# Shaping a nanobody against the small subunit of exonuclease VII

The target is the small subunit of exodeoxyribonuclease 7, an enzyme that degrades single-stranded DNA, here from Actinomycetes. The site lies on its helices, where leucines, a valine and a tryptophan sit among charged and polar residues.

Target sequence: MANETTSTPSETPDLSHLGYEQARDELMDVVRRLETGGLTLEESLAAWERGEALAKHCQAKLDGARARLDAAIGAGNGSGNGNSNGDEG

The binder is a 118-residue nanobody, for which the model initially finds no reliable docking position.

Starting sequence: EVQLVESGGGLVQAGGSLRLSCAASGSIYHDITERWYRQAPGKQRELVASILFGIVTDYVDSVKGRFTISRDNAENTLYLQMNSLKPEDTAVYYCWDMIIRGGLPYYWGQGTQVTVSS

Backbone model:
């Protein structure tokens, strides 16, 4: 057992191992908690921060998958224009 | 105080398309969740689509593949693109927005009528 005396190990949620669907499910849970109410200010801010991080993580997963698809389609087309769907970043 | 104003409703033939808009009047704000609801005559209001933190979208099964929720941060406007419309989509559509301001304040729009004729 490693005794890692980190000062605040939960400050940044460990999202690196979450897939898109898992992050999305957690995001929906966070939003439900915020909607239901009953949280203290500190709990609400923490939930909001986690929610924003989860949403950005979901976006990064989608952007990565889209980029791989676009690269595959662009390579197949051979003409690589920069605007594939209008929805891609 | 935030006011939400829907527009873009109207009469459309089945199979057609409409784009609803919901503009927020007032100061810039940070949304947690934005949603579209609809209420047909004599029915309860039902959720149609959500967008979480302006990023993650979700839809009720009956509209998946036909409706798209999105927002334009520069215009501070929420959209609902509705394609392949059916008569059962006829309803008053409402936008709904939850923002952070030290609680769980949420705001309803006044609604915009969508009528899909066969």
């Amino acid at each position: 057992m490693a005794n890692e005396t980190t000062s605040t190990p939960s400050e940044t949620p460990d999202l690196s191992h979450l897939g898109y669907e898992q992050a999305r499910d957690e995001l929906m849970d966070v939003v439900r908690r915020l909607e239901t109410g009953g949280l203290t200010l500190e709990e609400s801010l923490a939930a909001w921060e986690r929610g924003e991080a989860l949403a950005k993580h979901c976006q990064a997963k989608l952007d990565g998958a889209r980029a791989r698809l676009d690269a595959a389609i662009g390579a197949g087309n051979g003409s690589g224009n920069g605007n594939s769907n209008g929805d891609e970043g | 105080e935030v006011q939400l104003v829907e527009s873009g409703g109207g009469l459309v033939q089945a199979g057609g398309s409409l784009r609803l808009s919901c503009a927020a009047s007032g100061s810039i704000y940070h949304d947690i969740t934005e949603r579209w609801y609809r209420q047909a005559p004599g029915k309860q209001r039902e959720l149609v689509a959500s967008i979480l933190f302006g990023i993650v979208t979700d839809y009720v099964d009956s509209v998946k593949g036909r409706f798209t929720i999105s927002r334009d941060n520069a215009e501070n406007t929420l959209y609902l693109q509705m394609n392949s419309l059916k008569p059962e989509d006829t309803a008053v559509y409402y936008c709904w927005d939850m923002i952070i301001r030290g609680g769980l304040p949420y705001y309803w729009g006044q609604g915009t009528q969508v009528t899909v004729s066969s």

Every structure here is computed, and every verdict on binding is a prediction drawn from a modelled interface, with nothing measured. Residues are numbered sequentially along each chain, with no antibody numbering scheme. All mutations are in the nanobody's binding loops, CDR1 to CDR3, and each trial is built on and compared with the best design so far.

## Trial 1

I100V shortens Ile100 in CDR3, which has no dependable contacts while the docking is uncertain. The variant scores about level with the start. It still has no convincing pose, so the starting sequence stays.

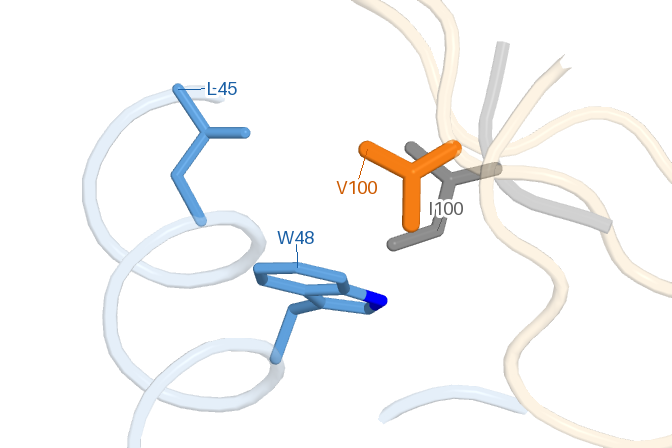
I100V near the target's Leu45 and Trp48, with the old side chain gray, the new one orange and target residues blue. Here and below, any dashes link polar atoms that lie close in one sampled model; a bond that most other predictions lack is treated as absent in the text.

## Trial 2

Y106K replaces a CDR3 tyrosine, also without a known partner, with lysine. Computed binding goes up sharply, and this becomes the best design so far. The nanobody now settles into a definite pose, with Lys106 against the target's Glu35. A positive charge beside that acid plausibly helps, though the modelled contact is packing rather than a salt bridge.

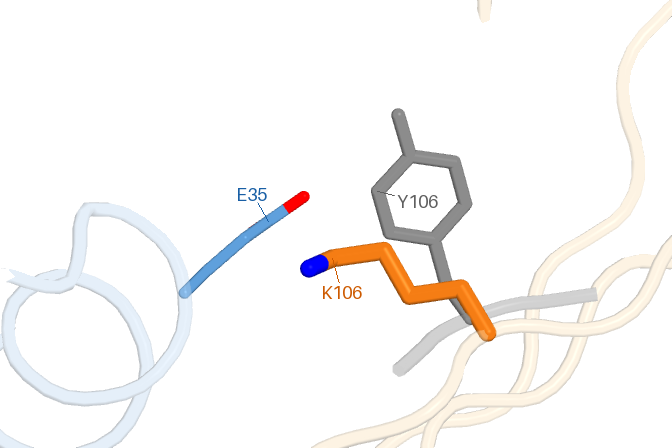
Y106K beside the target's Glu35.

## Trial 3

V56I adds a carbon to Val56 in CDR2, which rests against the target's Arg24, Leu27 and Cys58. The modelled interface deteriorates, and valine stays. Isoleucine keeps Leu27 and Cys58 but trades Arg24 for Ala55, suggesting that even a little extra bulk sits less comfortably here.

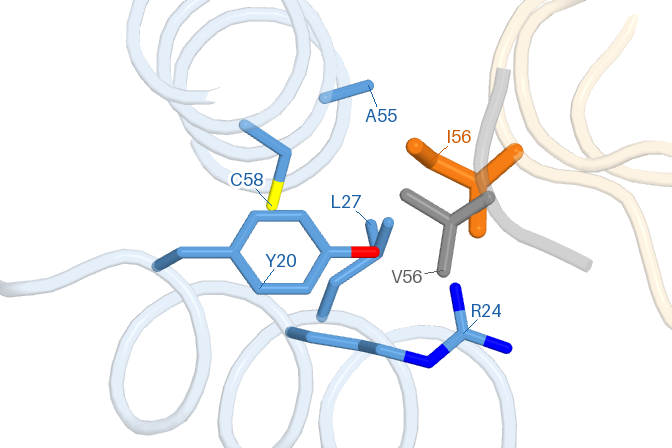
V56I among the target's Arg24, Leu27, Ala55 and Cys58.

## Trial 4

R35M+V56Y changes CDR1's Arg35, which forms a salt bridge with the target's Glu35, and the same Val56 that touches the target's Arg24, Leu27 and Cys58. The pair scores far below the best design so far and is dropped. No reliable pose remains. Losing the charge pair or crowding in a tyrosine could each be responsible.

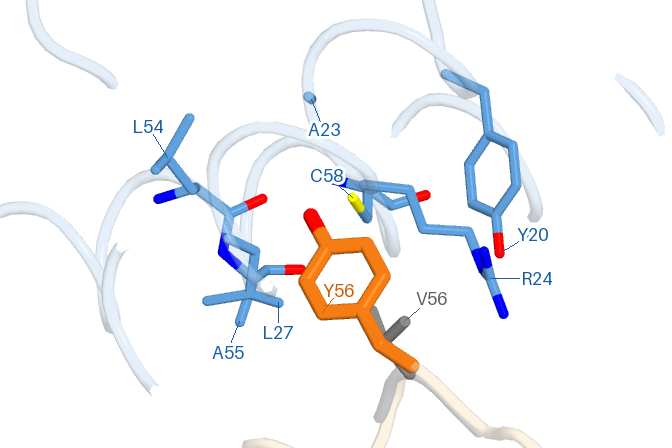
V56Y, laid onto the earlier design's pose, near the target's Arg24, Leu27, Ala55 and Cys58.

## Trial 5

I55N puts a polar amide in place of CDR2's Ile55, which lies against the target's Ala55 and Gln59. By the model, this variant is much less likely to bind, so it is set aside. Asparagine touches the same two residues, so the contacts alone do not explain the drop. The spot probably prefers a hydrophobic side chain, since an amide is costly to shield from water.

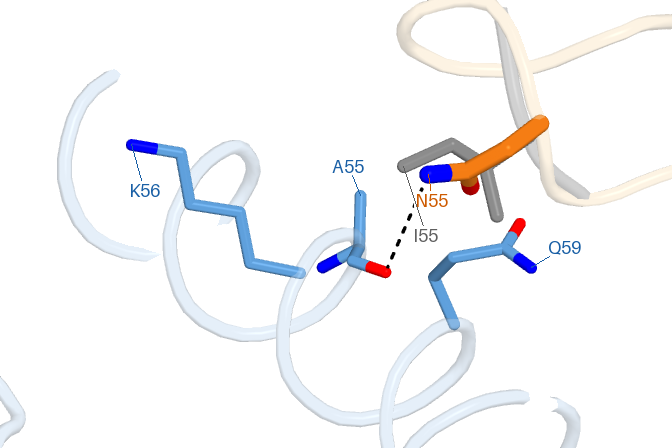
I55N next to the target's Ala55, Lys56 and Gln59.

## Trial 6

T33W swaps CDR1's small Thr33, in contact with the target's Val31, for the largest side chain. Computed binding goes down steeply, and threonine is retained. The model can no longer place the nanobody with confidence, most likely because an indole ring cannot fit where the chains approach so closely.

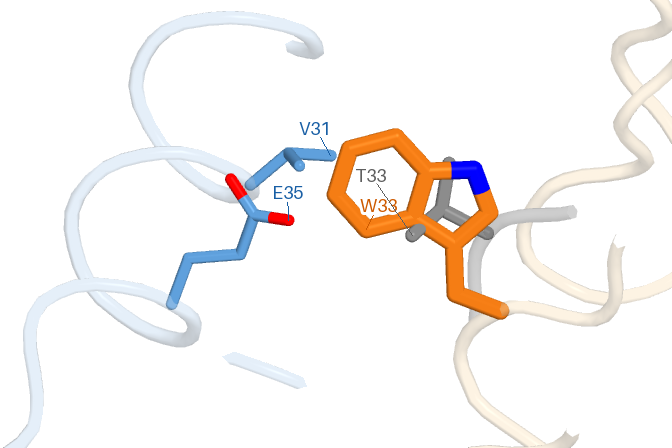
T33W near the target's Val31 and Glu35.

## Trial 7

E34M removes the charge from CDR1's Glu34, which has no consistent partner on the target. The modelled interface is essentially unchanged, and the mutation is not kept. Methionine finds no partner either, although the nanobody's residues on both sides belong to the interface.

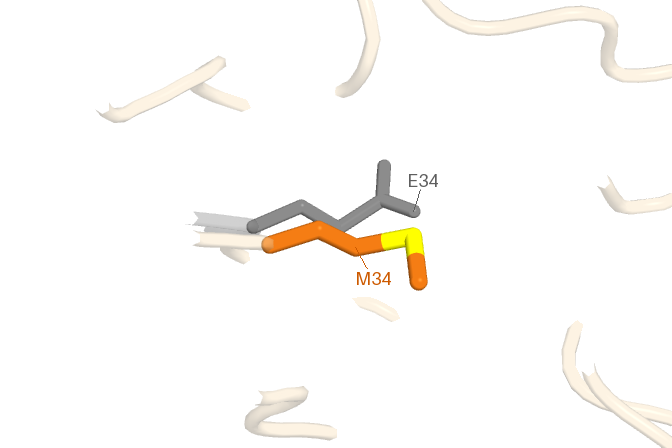
E34M, with no target residue close enough to draw.

## Trial 8

D31L+I100L introduces two leucines. Asp31 in CDR1 makes no lasting contact, while Ile100 in CDR3 touches the target's Trp48. This design scores above the best so far, and both mutations carry forward.

Leu31 makes a backbone hydrogen bond to the target's Trp48, and Leu100 spreads across Ser44, Leu45 and Trp48. Broader hydrophobic cover and one less charge near the tryptophan are both reasonable explanations, but the credit cannot be divided.

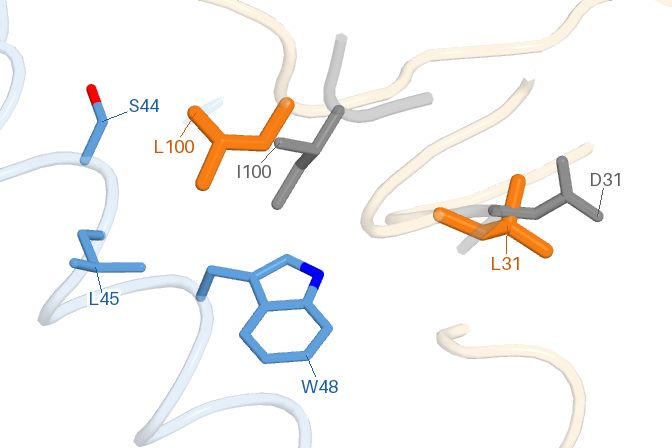
D31L+I100L around the target's Ser44, Leu45 and Trp48.

## Trial 9

L31F+R35Y places aromatic rings at Leu31, whose backbone bonds to the target's Trp48, and Arg35, the salt-bridge partner of the target's Glu35. The modelled interface deteriorates badly, and neither is adopted.

Phe31 keeps the backbone bond, while Tyr35 offers Glu35 only an uncharged hydrogen bond. The nanobody's Val56, Asp58 and Trp96 also lose their respective contacts with the target's Cys58, Met28 and Glu35. As in trial 4, the missing arginine is a suspect, but it is never changed alone.

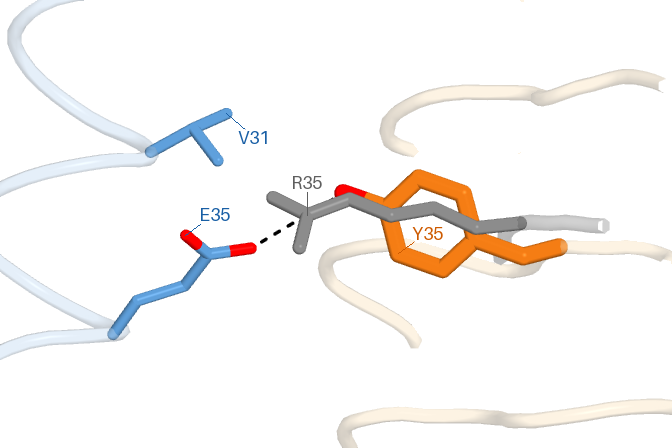
R35Y near the target's Val31 and Glu35.

## Trial 10

V56M gives a long, flexible side chain to the position where Val56 now touches the target's Arg24, Leu27, Ala55 and Cys58. The model rates the variant less likely to bind, and valine remains.

Methionine reaches the target's Gln59 but leaves Arg24. The nanobody also loses the packing of Thr33 and Asp58, and Thr57's backbone hydrogen bond to Arg24. Every larger residue tried here comes with a worse prediction, so extra bulk may displace the loop.

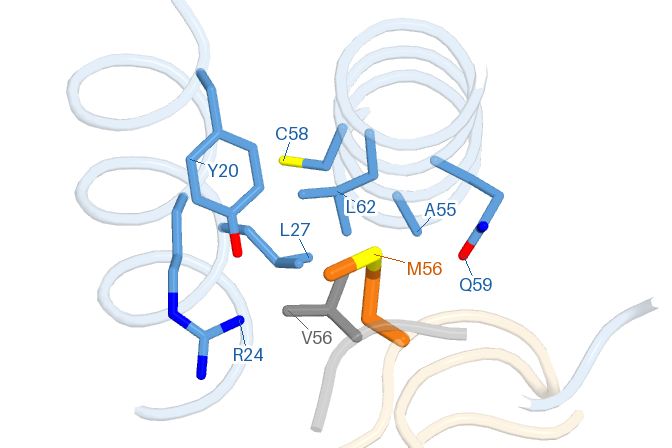
V56M among the target's Arg24, Leu27, Ala55, Cys58 and Gln59.

## Trial 11

T57V+L100F alters CDR2's Thr57, whose backbone bonds to the target's Arg24, and Leu100, which covers the target's Ser44, Leu45 and Trp48. Computed binding holds roughly steady, so the best design so far stands. Phe100 extends to the target's Leu41, but the backbone bonds from nanobody positions 57 and 31 disappear. Gains and losses may cancel.

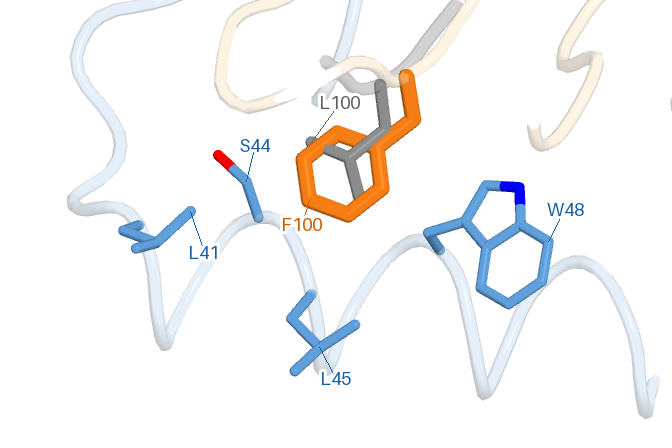
L100F against the target's Leu41, Ser44, Leu45 and Trp48.

## Trial 12

I55L+L104V makes two conservative swaps. Ile55 touches the target's Ala55, Lys56 and Gln59, and CDR3's Leu104 touches the target's Leu34. The modelled interface improves, making this the new best design so far.

Leu55 keeps Ala55 and Lys56 but lets go of Gln59, while Val104 still meets Leu34. No new contact accounts for the gain, which may reflect a better fit at either position.

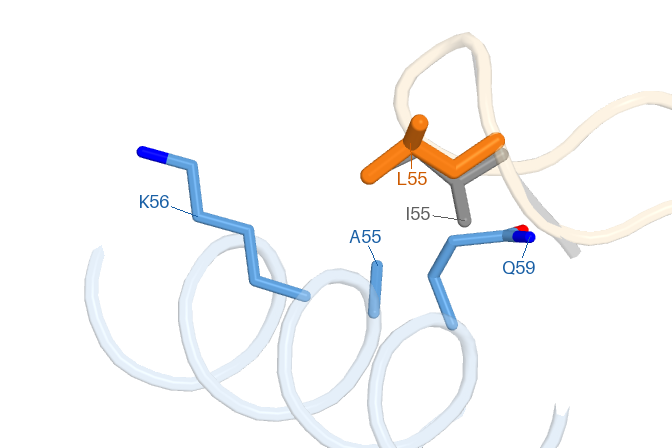
I55L beside the target's Ala55, Lys56 and Gln59.

## Trial 13

H30G strips the side chain from CDR1's His30, which leans on the target's Trp48. The variant scores about the same, and histidine stays. Gly30 makes a backbone hydrogen bond to Trp48 instead, which perhaps makes up for the missing ring.

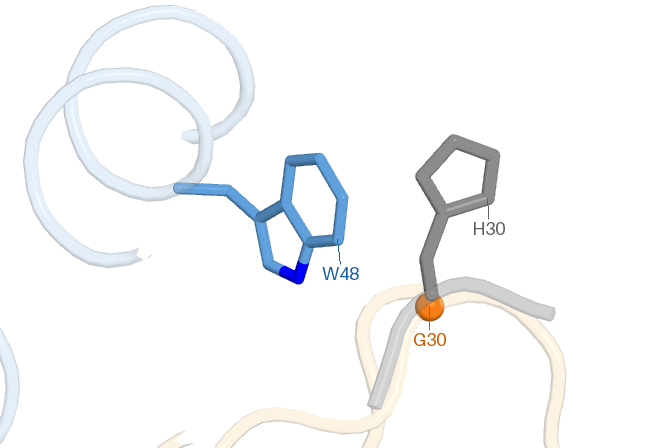
H30G next to the target's Trp48.

## Trial 14

R101G removes a CDR3 arginine that has no regular contact with the target. By the model, binding is about as likely as before, and the change is not taken up. Glycine makes no contact either, so this side chain seems to contribute little.

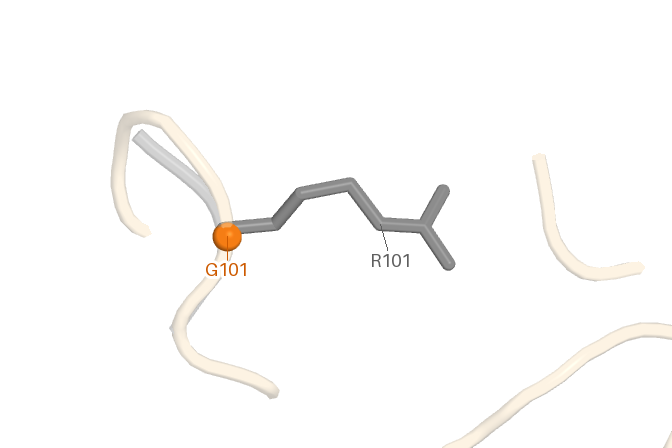
R101G, with no target residue within drawing range.

## Trial 15

F53L replaces CDR2's Phe53, which nestles among the target's Leu27, Trp48, Gly51, Glu52 and Ala55. Computed binding goes down, so phenylalanine is kept.

Leucine reaches the same residues, but the nanobody's Ile32 loses touch with Trp48. The target's Gly51 has no side chain, and a broad ring probably fills the space above it better than leucine can.

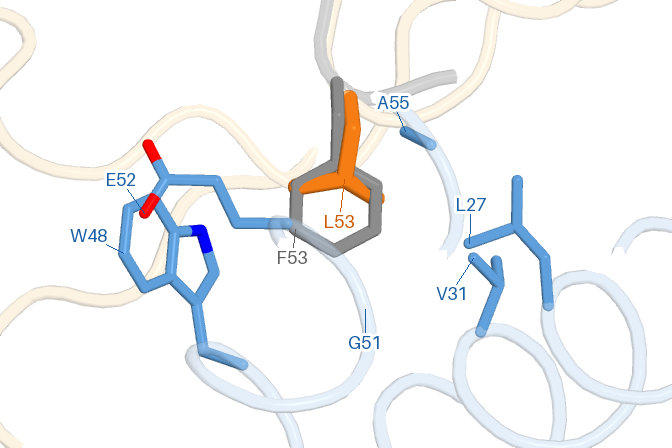
F53L among the target's Leu27, Trp48, Gly51, Glu52 and Ala55.

## Trial 16

H30G+I32V trims two CDR1 residues: His30, against the target's Trp48, and Ile32, against its Leu34 and Trp48. The pair scores on a par with the best design so far and is not carried forward. Gly30 again bonds to Trp48 through its backbone, and Val32 keeps only Leu34. Since H30G alone is also neutral, Ile32's reach to the tryptophan looks dispensable in this setting.

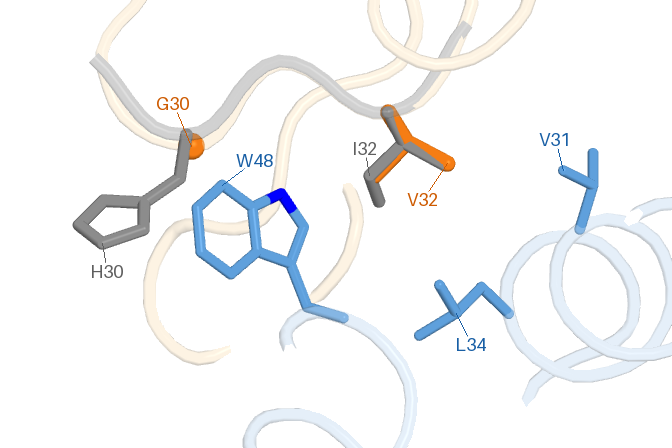
H30G+I32V near the target's Val31, Leu34 and Trp48.

## Trial 17

L100P puts proline where Leu100 spans the target's Ser44, Leu45 and Trp48. The variant scores far below the best design so far, and leucine stays.

Proline touches only Trp48. The nanobody also loses Leu31's backbone bond to Trp48 and Val104's contact with Leu34. Proline's short reach and constrained backbone probably both uncover the patch and reshape CDR3.

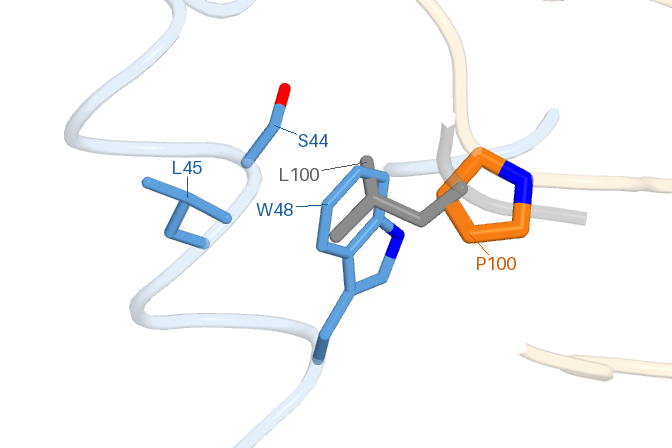
L100P near the target's Ser44, Leu45 and Trp48.

## Trial 18

L100M tries methionine at the same Leu100, which lies over the target's Ser44, Leu45 and Trp48. Computed binding hardly moves, and the swap is not kept. Methionine preserves those contacts, and the nanobody's Leu52 picks up the target's Met28. The position appears to accept several sizeable hydrophobic residues.

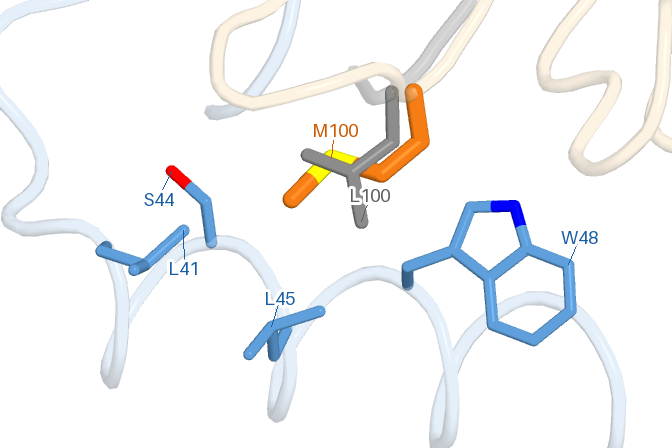
L100M against the target's Leu41, Ser44, Leu45 and Trp48.

## What this target wants

The best design overall comes from trial 12 and carries D31L+I55L+I100L+L104V+Y106K. It scores far above the start and has a confidently predicted interface.

Final sequence: EVQLVESGGGLVQAGGSLRLSCAASGSIYHLITERWYRQAPGKQRELVASILFGLVTDYVDSVKGRFTISRDNAENTLYLQMNSLKPEDTAVYYCWDMILRGGVPKYWGQGTQVTVSS

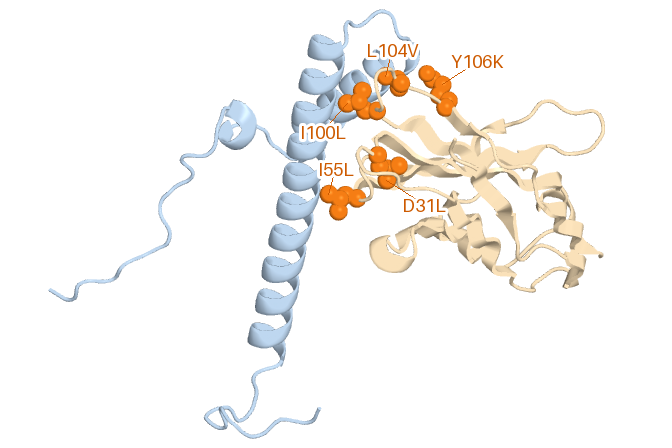
The final complex, with the target pale blue, the nanobody pale orange and the side chains that differ from the start as orange spheres.

The predictions favor a hydrophobic center with charged partners at its edges. The target's Trp48 is the hub, met by the nanobody's His30, Ile32, Phe53 and Leu100 and the backbone of Leu31. Position 53 does better with phenylalanine than leucine. Position 100 suits leucine or methionine, and apparently phenylalanine, while positions 30 and 32 tolerate trimming.

Along the helices, the model prefers compact side chains at nanobody positions 33 and 56 and a hydrophobic one at 55. The nanobody's Leu52 covers the target's Leu27 and Val31, and Val104 covers its Leu34.

At the edges, the target's Glu35 pairs with the nanobody's Arg35 and is flanked by Met98 and Lys106, the lysine giving the clearest single gain. The target's Arg24 forms a salt bridge with the nanobody's Asp58 and bonds to Thr57's backbone.

The predictions argue against bulk at nanobody positions 33 and 56, asparagine at 55, proline at 100 and, less certainly, giving up Arg35. Changes at positions 34 and 101, which make no steady contact, bring no predicted benefit.